The target is a PRC-barrel domain-containing protein from Candidatus Micrarchaeota, possibly just one domain of it: MTMRLSRLYGMDIYSDAGKYLGRVIDLILDLEKGEVVRMTMQPLTTVSREEARKILREASVLYKNVKSVEDVVVVTKGTAAEKLMELPEEEVRGYGR

The starting binder is an antibody Fv: VH: EVQLLESGGGLVQPGGSLRLSCAASGFTSDFKRMAWVRQAPGKGLEWVSLLHVAINKAYYADSVKGRFTISRDNSKNTLFLQMNRLRVEDTAVYFCVRDTFVGIRLLVLWGRGTLVTVSS VL: DIQMTQSPSTLSASVGDRVTMTCRASQTVRANLAWYQQKPGKAPKLLIYQVLILASGIPSRFSGSGSGTEFTLTISSLQPDDVATYYCQQELDGYTFGLGTKVEIK

The site runs across strands bearing Y9, G10, D12, Y14, L21, R23, I25 and D26, and takes in loop residues such as Y20, Q42 and P43. Bare residue names belong to the target, while H: and L: mark the antibody's heavy and light chains, numbered sequentially along each. Every structure and outcome here is computed by a model, and none is measured. Each step is compared with the reference, the best design so far.

What does H:I55→W do in CDR-H2, where isoleucine rests against Y14 and V72? Computed binding stays about level, so the reference stands. Tryptophan keeps both contacts and reaches V74, suggesting room for extra bulk but little reward for it.

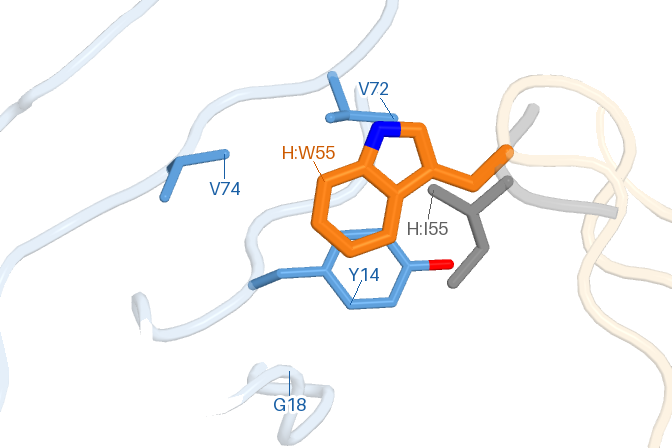
H:I55→W beside Y14, V72 and V74, with the old side chain gray, the new one orange and target residues blue. Dashes in these pictures mark polar contacts in a single prediction; the text counts only contacts that most of the models share.

What about H:I104→R in CDR-H3, where isoleucine lies against Y9? This is a better predicted binder and becomes the reference. Arginine still meets Y9 and adds a salt bridge to D26. Its long stem probably stands in for isoleucine while its charged tip finds a partner.

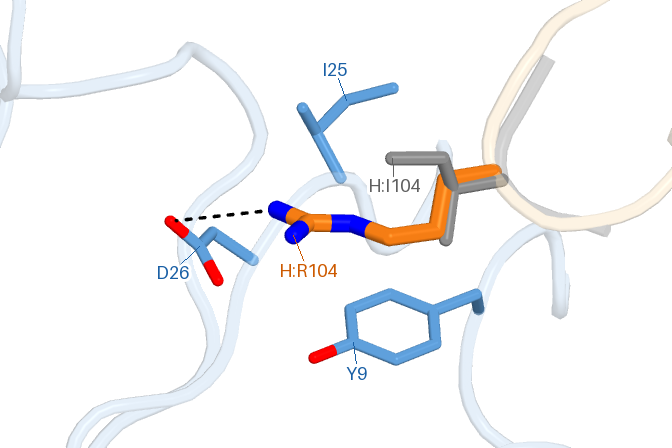
H:I104→R with Y9, I25 and D26.

In CDR-H2, H:H52 hydrogen-bonds to Y14 and touches the rings of Y14 and Y20. How does H:H52→Q fare? Computed binding goes down, and the change is dropped. Glutamine bonds to both D12 and Y14 but gives up the close fit against the tyrosines, which seems to be worth more than the added bond.

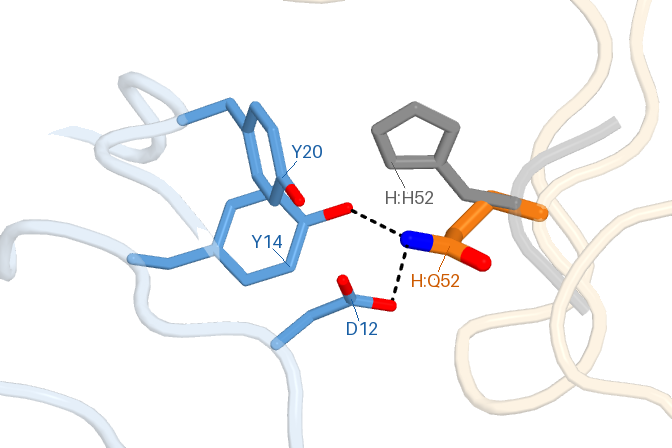
H:H52→Q with D12, Y14 and Y20.

What happens with H:R104→S, replacing the arginine that touches Y9 and pairs with D26? The result is a poorer predicted binder, so arginine stays. Serine retains Y9 but loses the salt bridge. All three residues tried here touch Y9, which points to D26 as the source of arginine's advantage.

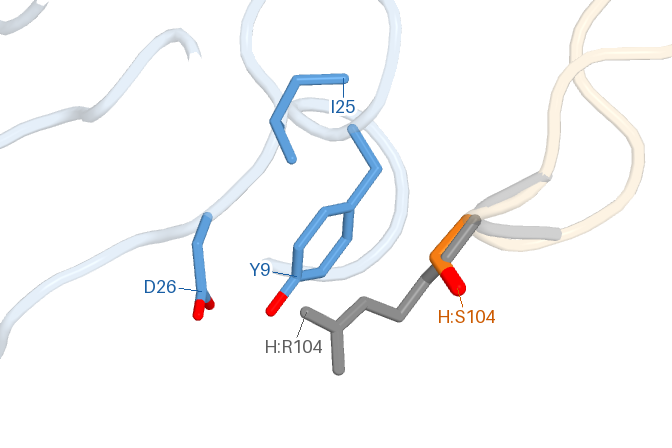
H:R104→S with Y9, I25 and D26.

The framework residue L:Y49 only grazes I25. What comes of L:Y49→W? Computed binding hardly moves, and tyrosine is kept. Tryptophan settles against I25 and H:R104 bonds to that residue's backbone, but H:F101 loses its own contact with I25. The gains and the loss may cancel.

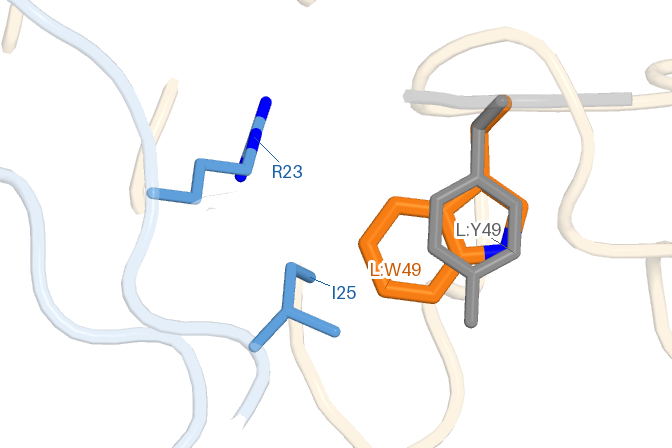
L:Y49→W with R23 and I25.

And L:L52→Q in CDR-L2, where leucine leans on P43? Computed binding goes up, making this the reference. Glutamine keeps P43 and hydrogen-bonds to Q42 and the backbones of P43 and T45. Elsewhere, H:R104 bonds to the I25 backbone, L:R30 to the E58 backbone, and the L:G66 backbone to Q42. The target loop apparently offers polar partners that leucine cannot use.

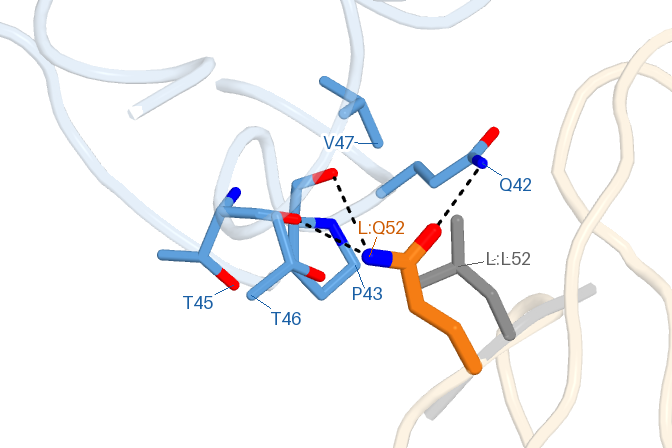
L:L52→Q with Q42, P43 and T45.

In CDR-H1, H:R33 forms a salt bridge with D12, bonds to and touches Y20, and lies against the like-charged R23. What follows from H:R33→Y? This is a far poorer predicted binder and is discarded. Tyrosine bonds to D12 and touches R23, but both it and H:H52 lose their contact with Y20. The large ring may fit badly here, and new bonds from H:K32 and H:H52 do not make up for it.

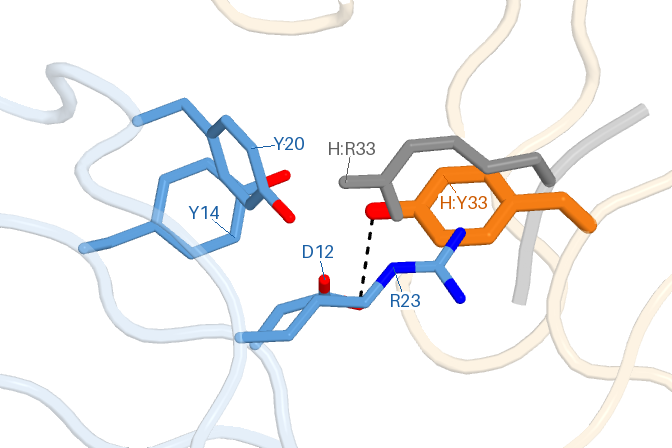
H:R33→Y with D12, Y20 and R23.

How about H:R33→V, at the same arginine among D12, Y20 and R23? Computed binding goes down sharply, and the reference holds. Valine merely brushes R23, and the salt bridge from L:E91 to R23 disappears as well. It is probably too short to span these residues, and its side chain cannot hydrogen-bond.

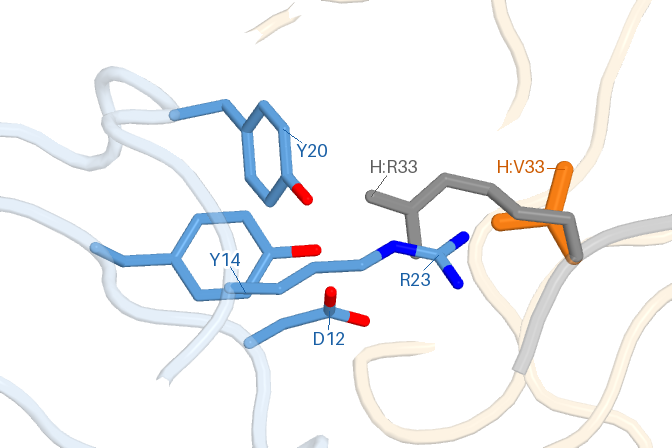
H:R33→V with D12, Y20 and R23.

What is the effect of L:E91→F in CDR-L3, where glutamate pairs with R23? A poorer predicted binder results, so glutamate remains. Phenylalanine lies against R23, and H:L106 and L:Q50 also gain contacts with it, while H:R33 loosens from Y20. Surrounding R23 seems a weak substitute for balancing its charge.

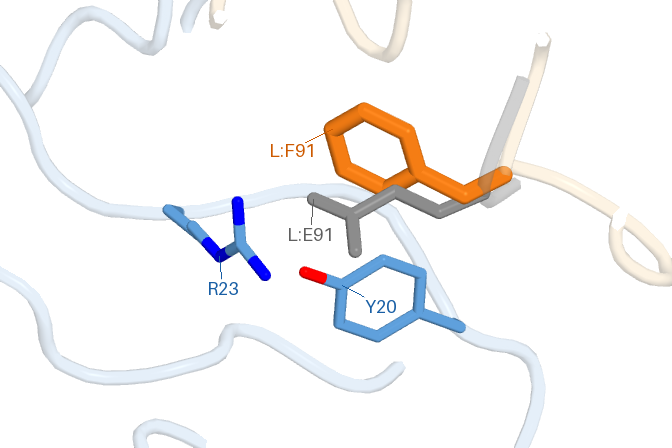
L:E91→F with Y20 and R23.

L:Q52 touches P43 and bonds to Q42 and the loop's backbone. Where does L:Q52→H lead? Computed binding goes down, and glutamine stays. Histidine keeps the Q42 bond and the P43 contact but loses both backbone bonds, and L:R30 releases E58. A flexible amide probably reaches backbone groups that a rigid ring cannot.

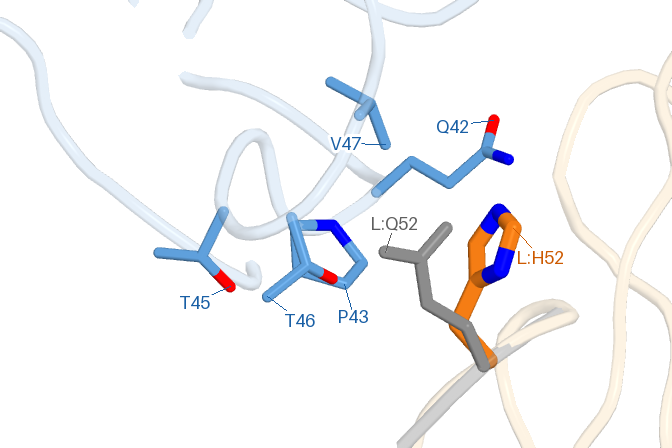
L:Q52→H with Q42, P43 and T45.

In CDR-L1, L:R30 touches L21 and T79 and bonds to the E58 backbone. What does L:R30→H bring? Computed binding is essentially unchanged, as is the reference. Histidine preserves the E58 bond without the other two contacts, so those appear dispensable.

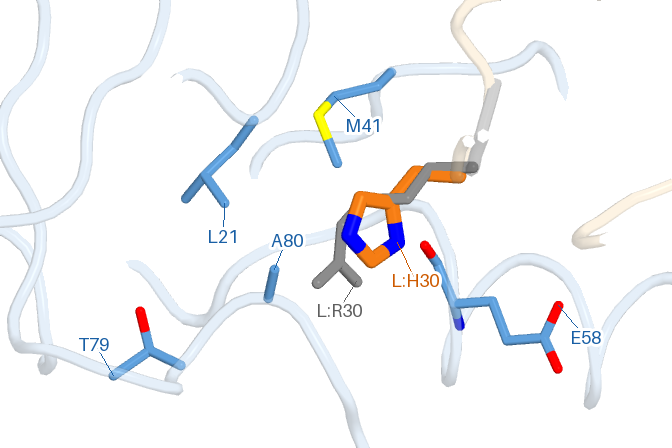
L:R30→H with L21, E58 and T79.

And L:R30→L, at that same arginine beside L21, T79 and E58? It is about as good a predicted binder, and arginine is retained. Leucine keeps L21 and T79 but loses the E58 bond, while L:L92 picks up Y20. Either set of contacts seems sufficient, with no need for a positive charge.

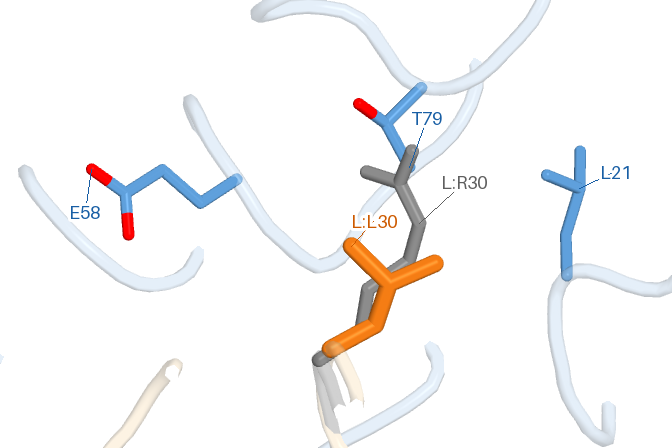
L:R30→L with L21, E58 and T79.

What do we get from H:R33→H, where arginine pairs with D12, bonds to Y20 and sits close to R23? We get a better predicted binder and a new reference. Histidine hydrogen-bonds to D12 and R23 and fits against both of them and Y20. The D12 salt bridge is therefore not essential. A compact polar ring likely removes the repulsion with R23 while keeping the Y20 contact that tyrosine and valine lose.

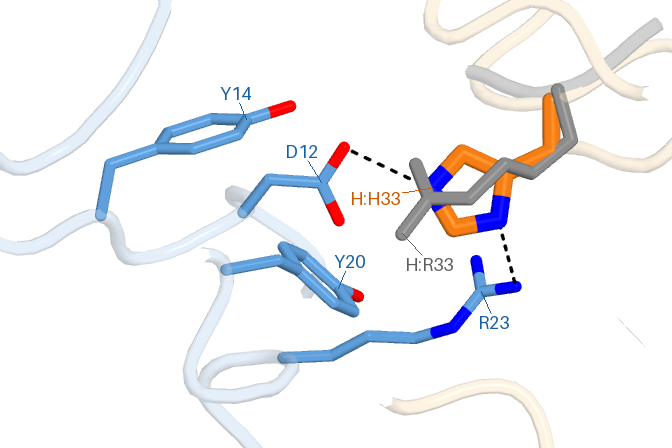
H:R33→H with D12, Y20 and R23.

In CDR-L3, L:L92 rests against L21. How does L:L92→P turn out? Computed binding goes down steeply, and the change is rejected. Proline touches both Y20 and L21, yet L:R30 loses E58 and T79, and L:A31 loses M41. Its constrained backbone may reshape CDR-L3 and displace the neighboring CDR-L1.

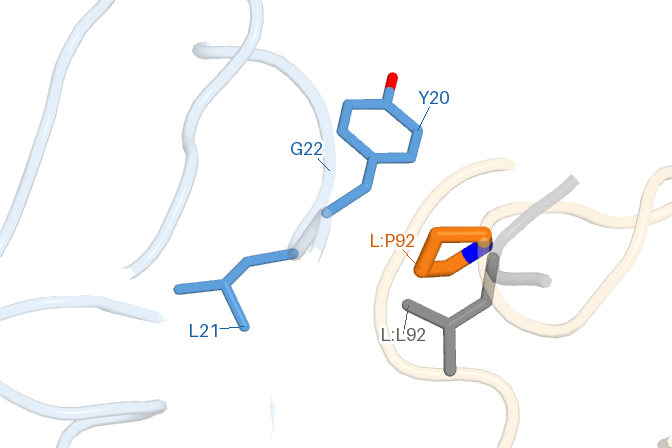
L:L92→P with Y20, L21 and G22.

What of H:F101→E in CDR-H3, where the ring covers G10, R23 and I25? The design is a poorer predicted binder, so phenylalanine stays. Glutamate keeps only G10 and forms no salt bridge with R23, while H:H33 loosens from D12 and R23. This spot seems to call for broad nonpolar cover, despite the positive charge nearby.

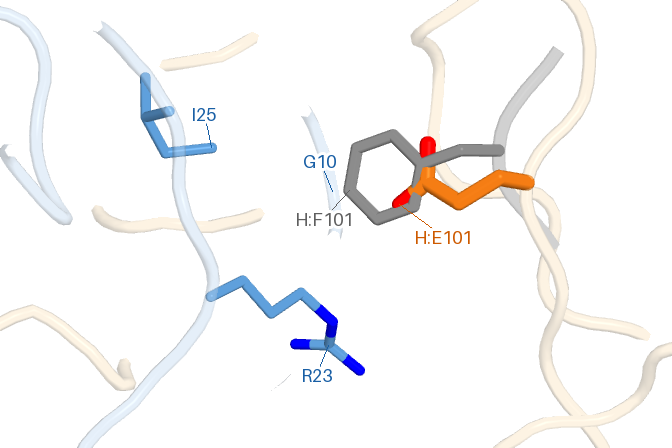
H:F101→E with G10, R23 and I25.

In CDR-L2, L:I53 sits against I25 and P43. What happens with L:I53→D? Computed binding goes down by a wide margin, and isoleucine is kept. Aspartate holds P43 but loses I25. Placing an unpaired charge against this nonpolar patch is the likely cost.

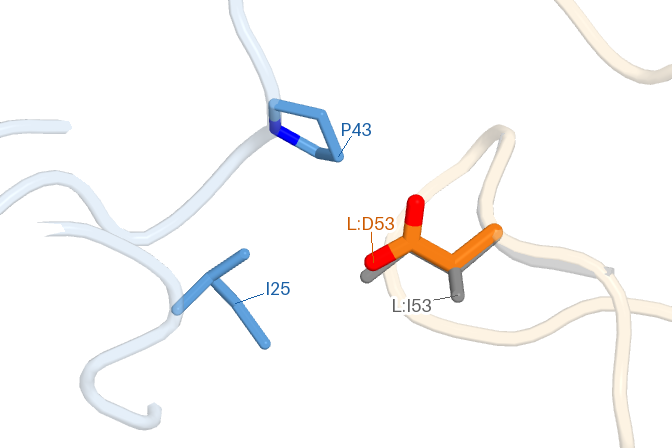
L:I53→D with I25 and P43.

The best design overall carries H:I104→R + L:L52→Q + H:R33→H. It is a far better predicted binder than the start, although confidence in its modelled interface is only moderate.

Its sequence is: VH: EVQLLESGGGLVQPGGSLRLSCAASGFTSDFKHMAWVRQAPGKGLEWVSLLHVAINKAYYADSVKGRFTISRDNSKNTLFLQMNRLRVEDTAVYFCVRDTFVGRRLLVLWGRGTLVTVSS VL: DIQMTQSPSTLSASVGDRVTMTCRASQTVRANLAWYQQKPGKAPKLLIYQVQILASGIPSRFSGSGSGTEFTLTISSLQPDDVATYYCQQELDGYTFGLGTKVEIK

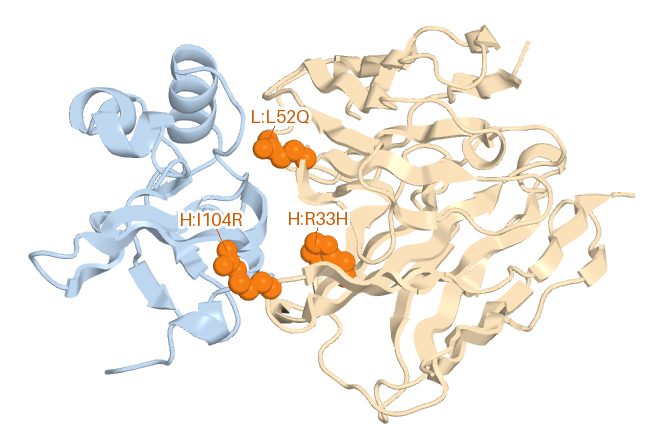
The whole final complex, with the target pale blue, the binder pale orange and side chains that differ from the start as orange spheres.

So what does this target want? Around R23, the predictions favor an acidic partner at L:91, alongside the untested H:D99, and a compact polar ring at H:33 that also meets D12 and Y20. They favor histidine at H:52 against the tyrosines, a long positive side chain at H:104 for D26, and a flexible amide at L:52 for the loop from Q42 to T45. Near I25 they prefer nonpolar cover, from an aromatic ring at H:101 and an aliphatic side chain at L:53.

H:55, L:49 and L:30 tolerate the alternatives tried, with no predicted gain. The predictions argue against acids at H:101 or L:53, tyrosine or valine at H:33, proline at L:92, and giving up the salt bridges to R23 or D26.